# Fitting a helical minibinder to a bacterial cupin

How can a helical protein cover a surface made mostly of β strands? The site on this bacterial cupin mixes leucines, valines and aromatic rings with lysines and acidic side chains. Burying nonpolar surface is generally favorable, but taking water away from a charge has a cost, and a binder must manage both at once.

The target sequence: MDRIEKTAAGYQYWFVDKMLADGKTLKLSVVKPHAATHAPHAHPEDEFFFVLEGRIEFYLNGERKVVGPNASLYCPPNIEHGLRNVGETEAKYLVVKKYEKK

The starting design, a 91-residue minibinder: MIKELIKYLPLFVKRIVNGGKNDFIFKSREQLVRFLDILKDILLEVAKKDPEFAKELKKLLKYLEKNKNKNPDAEILYEFLVEVYKELKKR

Folding the sequences together gives this model.
């Protein structure tokens, strides 16, 4: 059971085996300087981010904001969003969401 | 990487307690409550399987008991961890 997933920009770690039965999940995303895990995207579930280390550019629906440690970020359902490490050191943030069961 | 959670959860708690008005975590209490509601079940699952993490949660609860009055978010976080521990004891 491998809870670490390598990405082009670093790695992610799932604190549970992907998600709980009701869809709740927590993961840690670690991102190299000047990189992003993926391009901006949208999905049906809302999503919370909490920055632990580094400088993150938060893209939300056409707007951008640079934040640091202690920043909490929220993405509403179906809104395009992205996180990019704009700093010179490794960035870390938590990702918290709940997938809906159909 | 339970060790990462043990490392960062105390930092998260302390930043909420000691960050003051300049480091407010969420834009609304509703966002904070929903965030914590999702985390509750995850933290319970981790604590059931990892005694070291369960000890860390207990340390955080003791810390919050002494510090919950420093701001409204600290009190919310304290009540959240009290609920986590109530559920943990039911097994």
């Amino acid at each position: 059971m491998d809870r670490i997933e390598k990405t082009a920009a670093g790695y992610q770690y799932w604190f549970v085996d992907k998600m709980l039965a009701d869809g709740k999940t927590l993961k840690l995303s670690v991102v190299k300087p000047h990189a992003a895990t993926h391009a901006p995207h949208a999905h049906p579930e809302d999503e919370f981010f909490f920055v632990l280390e580094g400088r993150i550019e938060f893209y939300l629906n056409g707007e951008r904001k640079v934040v640091g440690p202690n920043a909490s970020l929220y993405c509403p359902p179906n809104i395009e969003h992205g996180l990019r490490n704009v700093g010179e050191t490794e960035a870390k943030y938590l990702v918290v969401k709940k997938y809906e069961k159909k | 990487m339970i060790k990462e959670l043990i490392k960062y959860l105390p930092l998260f708690v302390k930043r909420i307690v000691n960050g003051g008005k300049n480091d407010f975590i969420f834009k609304s209490r509703e966002q904070l409550v929903r965030f914590l509601d999702i985390l509750k079940d995850i933290l319970l699952e981790v604590a059931k399987k990892d005694p070291e993490f369960a000890k860390e949660l207990k340390k955080l609860l003791k810390y919050l008991e002494k510090n919950k009055n420093k701001n409204p978010d600290a009190e919310i976080l304290y009540e959240f961890l009290v609920e986590v521990y109530k559920e943990l004891k039911k097994r």

The binder meets the target through its first two helices and the loop between them. Every structure and outcome here comes from computational prediction, with nothing measured in an assay. Substitutions are always in the binder, and each variant is built on and compared with the running best, initially the starting design.

## Y8Q

In the first helix, binder Y8 lies against target L52 and E53 and hydrogen bonds to E53 and K92. Can glutamine, also a hydrogen bonder, do the job?

Predicted affinity decreases, and the starting design stays. Q8 still touches L52 but makes neither hydrogen bond. The loss could reflect those bonds, the missing ring, or both.

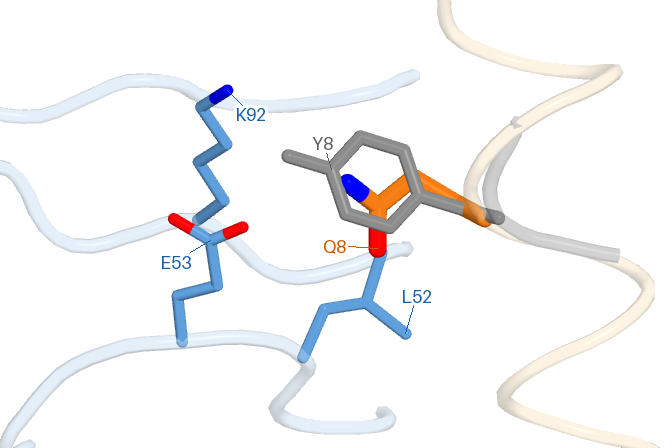
Y8Q beside target L52, E53 and K92, with the old side chain in gray, the new one in orange and target residues in blue. The close-ups each come from a single predicted structure, whose polar contacts are dashed; some don't hold up in repeat predictions, and the text doesn't count them.

## Y8F/R15K

Further along that helix, binder R15 hydrogen bonds to target N70 and the backbone of L52. What happens if it becomes lysine while Y8 loses its hydroxyl, the likely link to target E53 and K92?

Predicted affinity increases, making this the running best. F8 settles against target F50 and L94, while K15 hydrogen bonds to S72 and the backbone of N70. Neither substitution can take sole credit, but the tyrosine's hydrogen bonds appear dispensable when a ring can reach nonpolar neighbors.

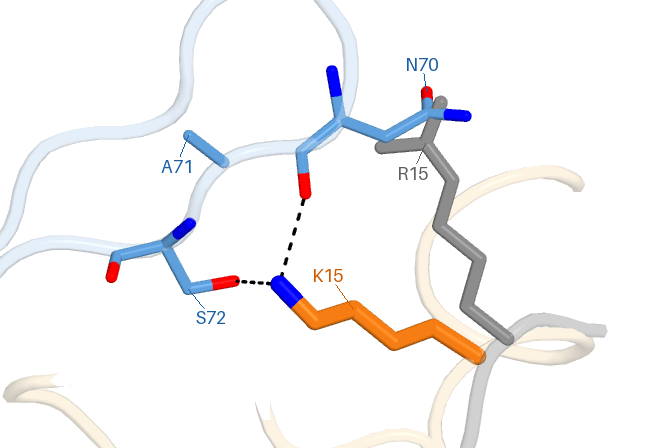
R15K near target N70, A71 and S72, with the old binder laid onto the new pose.

## M1F

At the binder's N terminus, M1 rests on target Y11 and Y13. Does a ring do more among these aromatics?

Predicted affinity is essentially unchanged, so methionine stays. F1 additionally reaches target I4, F15 and L28, but binder L11 and D37 lose contacts elsewhere, which may offset the gain.

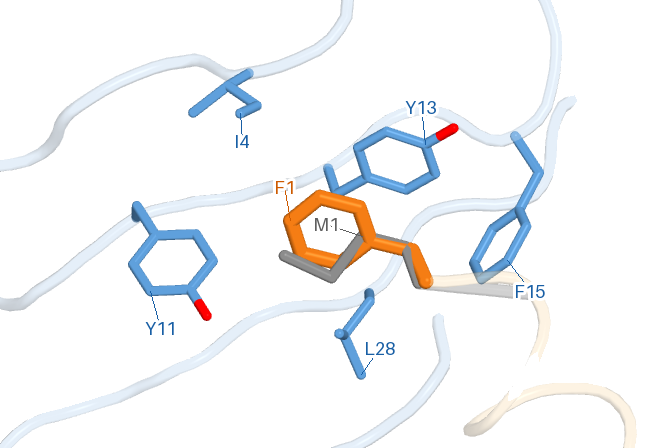
M1F among target I4, Y11, Y13, F15 and L28.

## L5A/F8Y/K15M/D23E

Binder L5 touches target F15 and L26, F8 touches F50 and L94, and K15 bonds to N70 and S72. In the loop, binder D23 forms a salt bridge with target K65. How does changing them all play out?

The result is a decrease in predicted affinity, and the variant is dropped. E23 keeps the salt bridge and adds a backbone hydrogen bond to target S72. However, A5 loses target L26, Y8 trades F50 for L52, and M15 makes no hydrogen bonds. The first helix's losses probably outweigh the loop's gain.

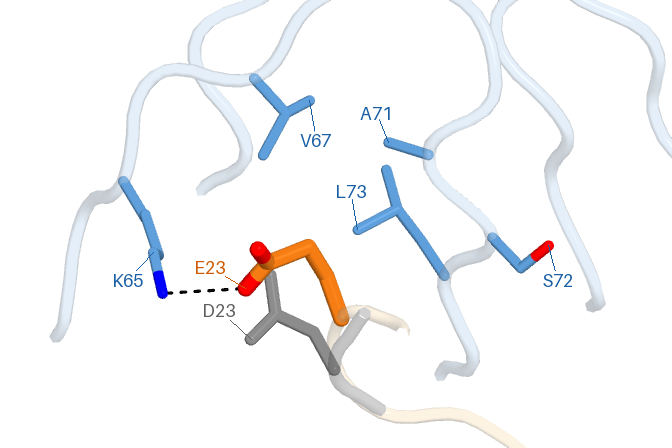
D23E with target K65, V67, A71, S72 and L73.

## M1F/K15F

Suppose phenylalanines replace both binder M1, on the target's tyrosines, and K15, bonded to target N70 and S72. What follows?

Predicted affinity falls, and neither is kept. F1 again lies among the tyrosines, but binder F15 finds no stable partner. Since M1F alone is neutral, K15F is the likely cause: its ring cannot donate the lysine's hydrogen bonds.

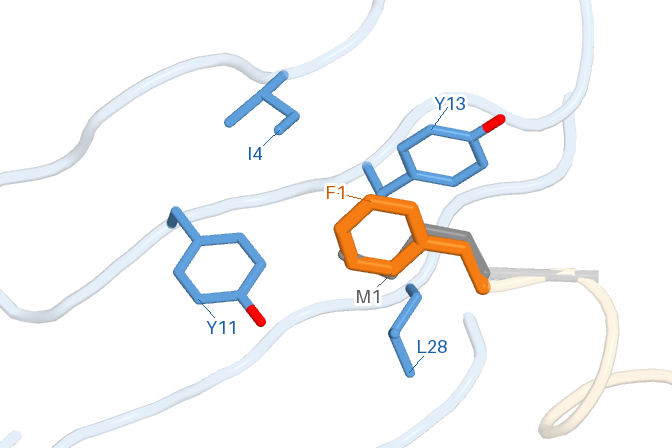
M1F beside target I4, Y11, Y13 and L28.

## K7R/D23W/R34V/D41W

Binder K7 only grazes target L52 and E53. Binder D23, R34 and D41, the latter two in the second helix, form salt bridges with target K65, D46 and K24, respectively. What if those charges give way to nonpolar side chains while K7 becomes arginine?

Predicted affinity decreases sharply, leaving the running best in place. R7 gains a salt bridge to target E53, and W41 reaches target M1, V16 and A21. Yet W23 hardly meets the target and V34 loses steady contact. Giving up the original charge pairs together is a plausible cause, though their separate costs are unknown.

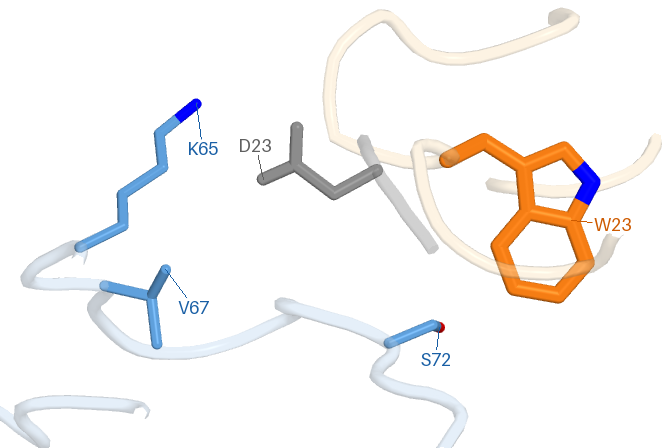
D23W near target K65, V67 and S72.

## K7F

Would a ring make more of binder K7's marginal position beside target L52 and E53?

Predicted affinity holds about level, and lysine is retained. F7 merely brushes L52, suggesting that this position is too peripheral to bury a ring.

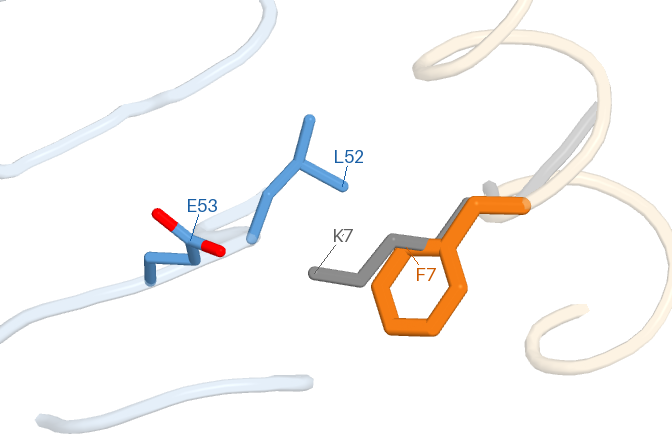
K7F beside target L52 and E53.

## L11I/I25Y/F35I/D41E

Binder L11 touches target F50 and N70, I25 skims S72 through Y74, F35 rests on F48 and V96, and D41 pairs with K24. What comes of reshaping these side chains together?

There is little change in predicted affinity, and nothing is carried forward. I11 and I35 keep their predecessors' partners, Y25 lies against target L73 and Y74, and E41 preserves the salt bridge. The main interactions survive, which may explain the tolerance, although opposing effects could also cancel.

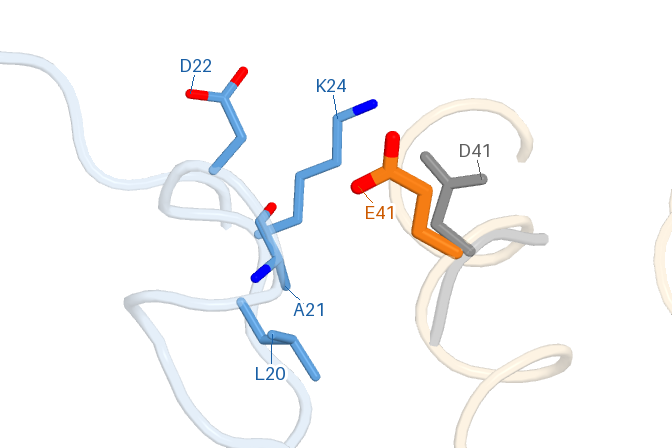
D41E with target L20, A21, D22 and K24.

## E4Y

Binder E4, in the first helix, forms a salt bridge with target K92, but also touches L28 and L52 and sits near the negative E53. Is tyrosine a good trade for that charge?

Predicted affinity rises, and E4Y joins the running best. Y4 lies against target L28, L52 and K92. A ring probably suits the leucines and the lysine's hydrocarbon stem, while removing repulsion from E53. A salt bridge has to be judged along with its surroundings.

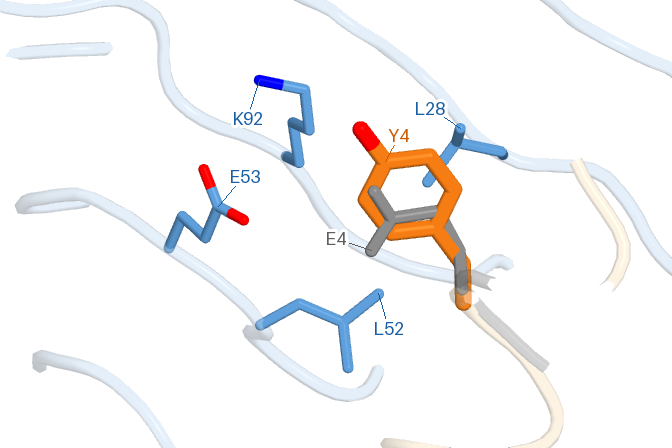
E4Y among target L28, L52, E53 and K92.

## F8M/D23R/I38T/D41A

Binder F8 covers target F50 and L94, and D23 now only grazes S72. In the second helix, I38 nestles among target K24, F48, V96, K97 and K98, while D41 pairs with K24. How do these replacements fare?

A large decrease in predicted affinity rules the variant out. M8 keeps the ring's partners, but R23 has no steady contact, T38 pulls away from its neighbors, and A41 cannot form a salt bridge. A loosened second helix may account for much of the drop.

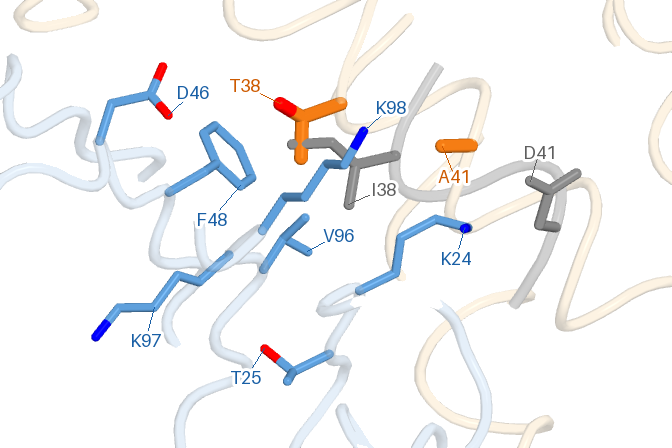
I38T and D41A near target K24, F48, V96, K97 and K98.

## F8V

Does binder F8 need a ring to cover target F50 and L94, or is a small nonpolar side chain enough?

With valine, predicted affinity drops steeply, so F8 remains. V8 touches target L52 and L94 but loses F50, and binder M1, Y4 and K7 also shed contacts. Valine seems too short for the space, and its β-branching is less favorable in a helix.

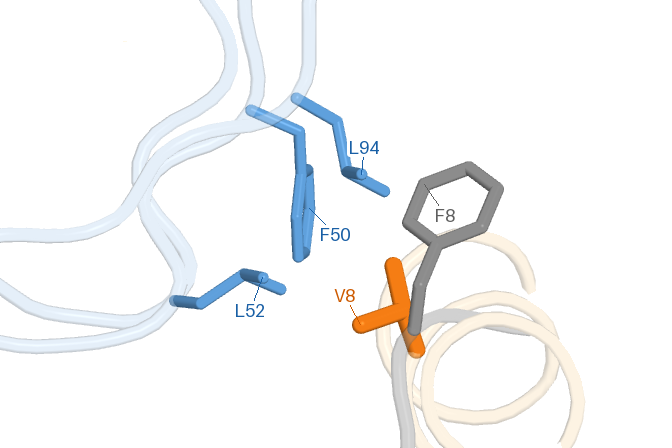
F8V with target F50, L52 and L94.

## Y4E/F24Y/V33I/I38T

Binder Y4 touches target L28, L52 and K92. The loop's F24 lies on target F58, K65 and L73, with a backbone hydrogen bond to S72. Binder V33 has no steady partner, while I38 sits against target F48 and its neighbors. What does this combination do?

Predicted affinity decreases greatly, and the variant is set aside. E4 again sits near target E53, Y24 loses L73 and the backbone bond, and T38 retains only K24 and V96. I33 stays out of contact. Undoing the favorable E4Y probably contributes, and the other losses may add to it.

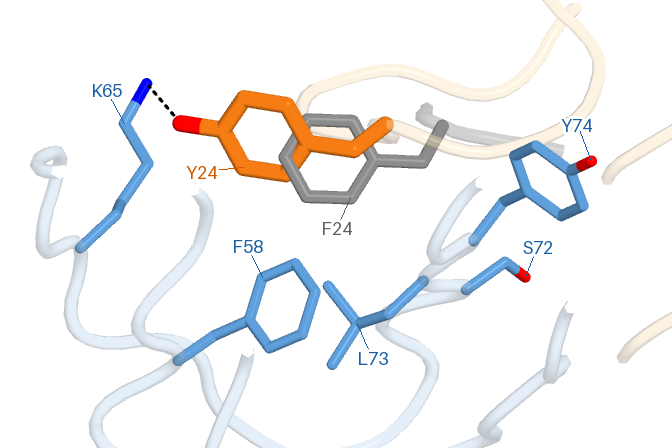
F24Y near target F58, K65, S72, L73 and Y74.

## N22S/F35Y/I38T/V46A

Binder N22 has no stable target contact, and V46 just brushes target F15. Binder F35 and I38 both rest on target F48 and V96. What if these two acquire hydroxyls while the others shrink?

Here predicted affinity falls a long way, and the running best stands. Y35 hydrogen bonds to the target backbone from D46 to F48, but T38 loses F48, K97 and K98. S22 and A46 have no steady partners. I38T recurs in sharply weaker predictions, making it a suspect, though it is never tested alone.

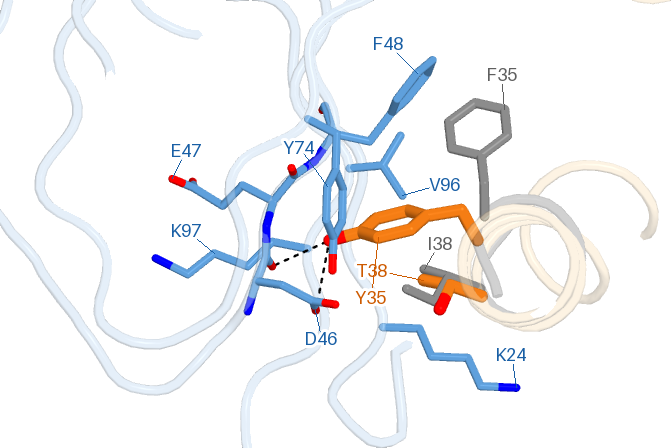
I38T and F35Y near target K24, D46, E47, F48 and V96.

## F8M

Can methionine, long and flexible, replace binder F8 against target F50 and L94 when nothing else changes?

Predicted affinity declines, though less than with valine, and phenylalanine is kept. M8 touches the same partners, so those contacts alone do not explain the result. Binder L5 loses target F15 and binder F12 loses target F50, hinting that a rigid ring helps seat the whole helix.

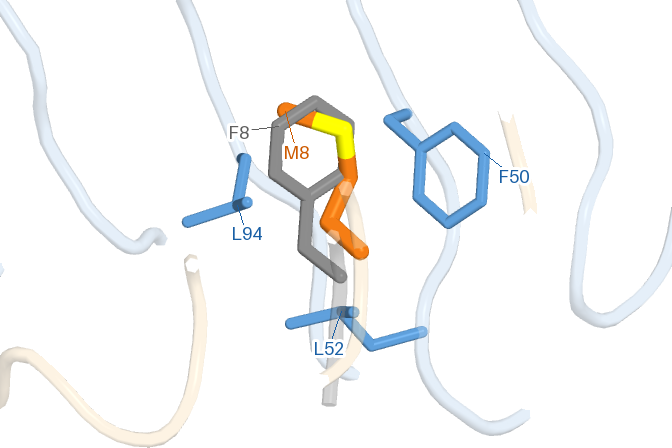
F8M beside target F50, L52 and L94.

## F8W/D23E/I38F/E45V

Binder F8 sits on target F50 and L94, and I38 lies among K24, F48 and V96 through K98. Binder D23 grazes target S72, as E45 does V16 and L20. What happens when the first three grow and E45 loses its charge?

Predicted affinity increases, and all four substitutions enter the running best. W8 spans target F50, L52 and L94, F38 keeps the isoleucine's partners, and V45 settles onto V16 and L20. E23 remains marginal. Fuller coverage of nonpolar surface is the likely reason, but no single substitution is isolated.

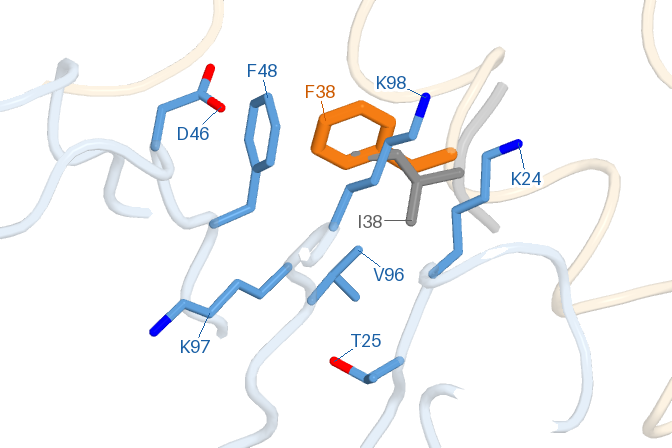
I38F among target K24, F48, V96, K97 and K98.

## M1V/L5N/F12I/K15Q

Binder M1 now touches target Y11, Y13, F15 and L28, while L5 touches F15, L26 and L94. Binder F12 rests on target F50, and K15 bonds to the backbone of N70. How does the helix respond to these shorter side chains?

The variant has lower predicted affinity and is not kept. I12 and Q15 preserve their contacts, but V1 retains only target Y13 and N5 only F15. Binder W8 also loses target F50 and L52. Thinner nonpolar packing near the N terminus probably unsettles the helix.

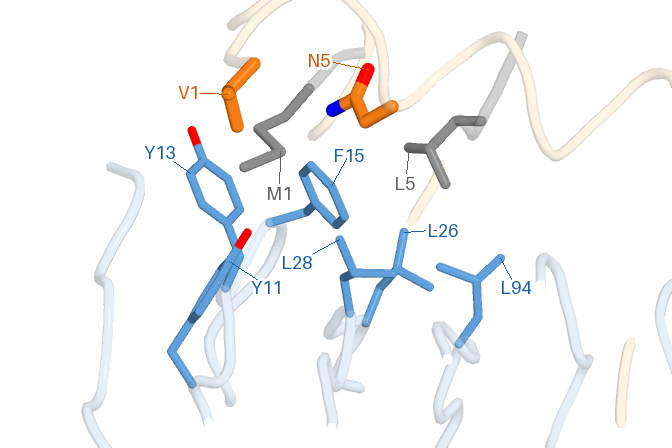
M1V and L5N near target Y11, Y13, F15, L26, L28 and L94.

## The best design

The overall best is the F8W/D23E/I38F/E45V variant, which differs from the start by E4Y/Y8W/R15K/D23E/I38F/E45V. Its predicted affinity is far higher than the starting design's, and its interface is modelled with confidence.

Its sequence: MIKYLIKWLPLFVKKIVNGGKNEFIFKSREQLVRFLDFLKDILLVVAKKDPEFAKELKKLLKYLEKNKNKNPDAEILYEFLVEVYKELKKR

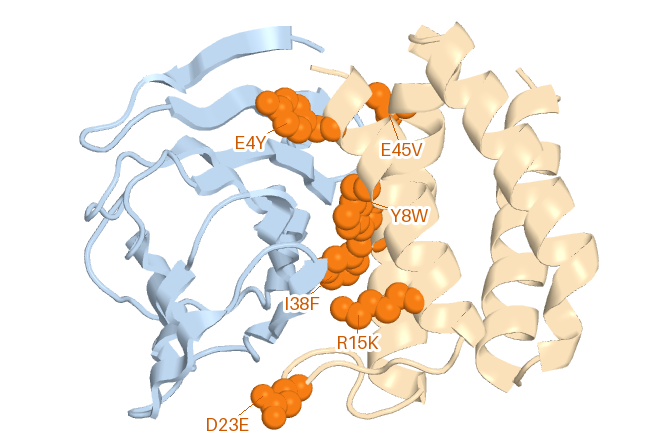
The whole final complex, with the target in pale blue, the binder in pale orange and side chains that differ from the start as orange spheres.

## What this target wants

Along the first helix, the predictions favor an aromatic ring at binder position 8, over target F50 and L94, and tyrosine at position 4, against L28, L52 and K92. These positions have the clearest evidence from single substitutions. Sizable nonpolar residues at binder positions 1, 5 and 12 extend the patch, while position 15 appears to need a hydrogen bond donor, such as lysine, near target N70.

Along the second helix, where the evidence comes from combined substitutions, the predictions favor nonpolar side chains at binder positions 35 and 38, over target F48 and V96, and at 45, against V16 and L20. Binder I42, never varied, covers target L26. The best design also keeps the salt bridges from binder R34 to target D46 and from binder D41 to target K24.

The predictions argue against small or flexible side chains at binder position 8, glutamate at 4, phenylalanine at 15 and, less certainly, threonine at 38 or removing several salt bridges together. Rings at positions 1 and 7 bring no predicted gain, so bulk seems to pay only where it improves the fit to the target's nonpolar face.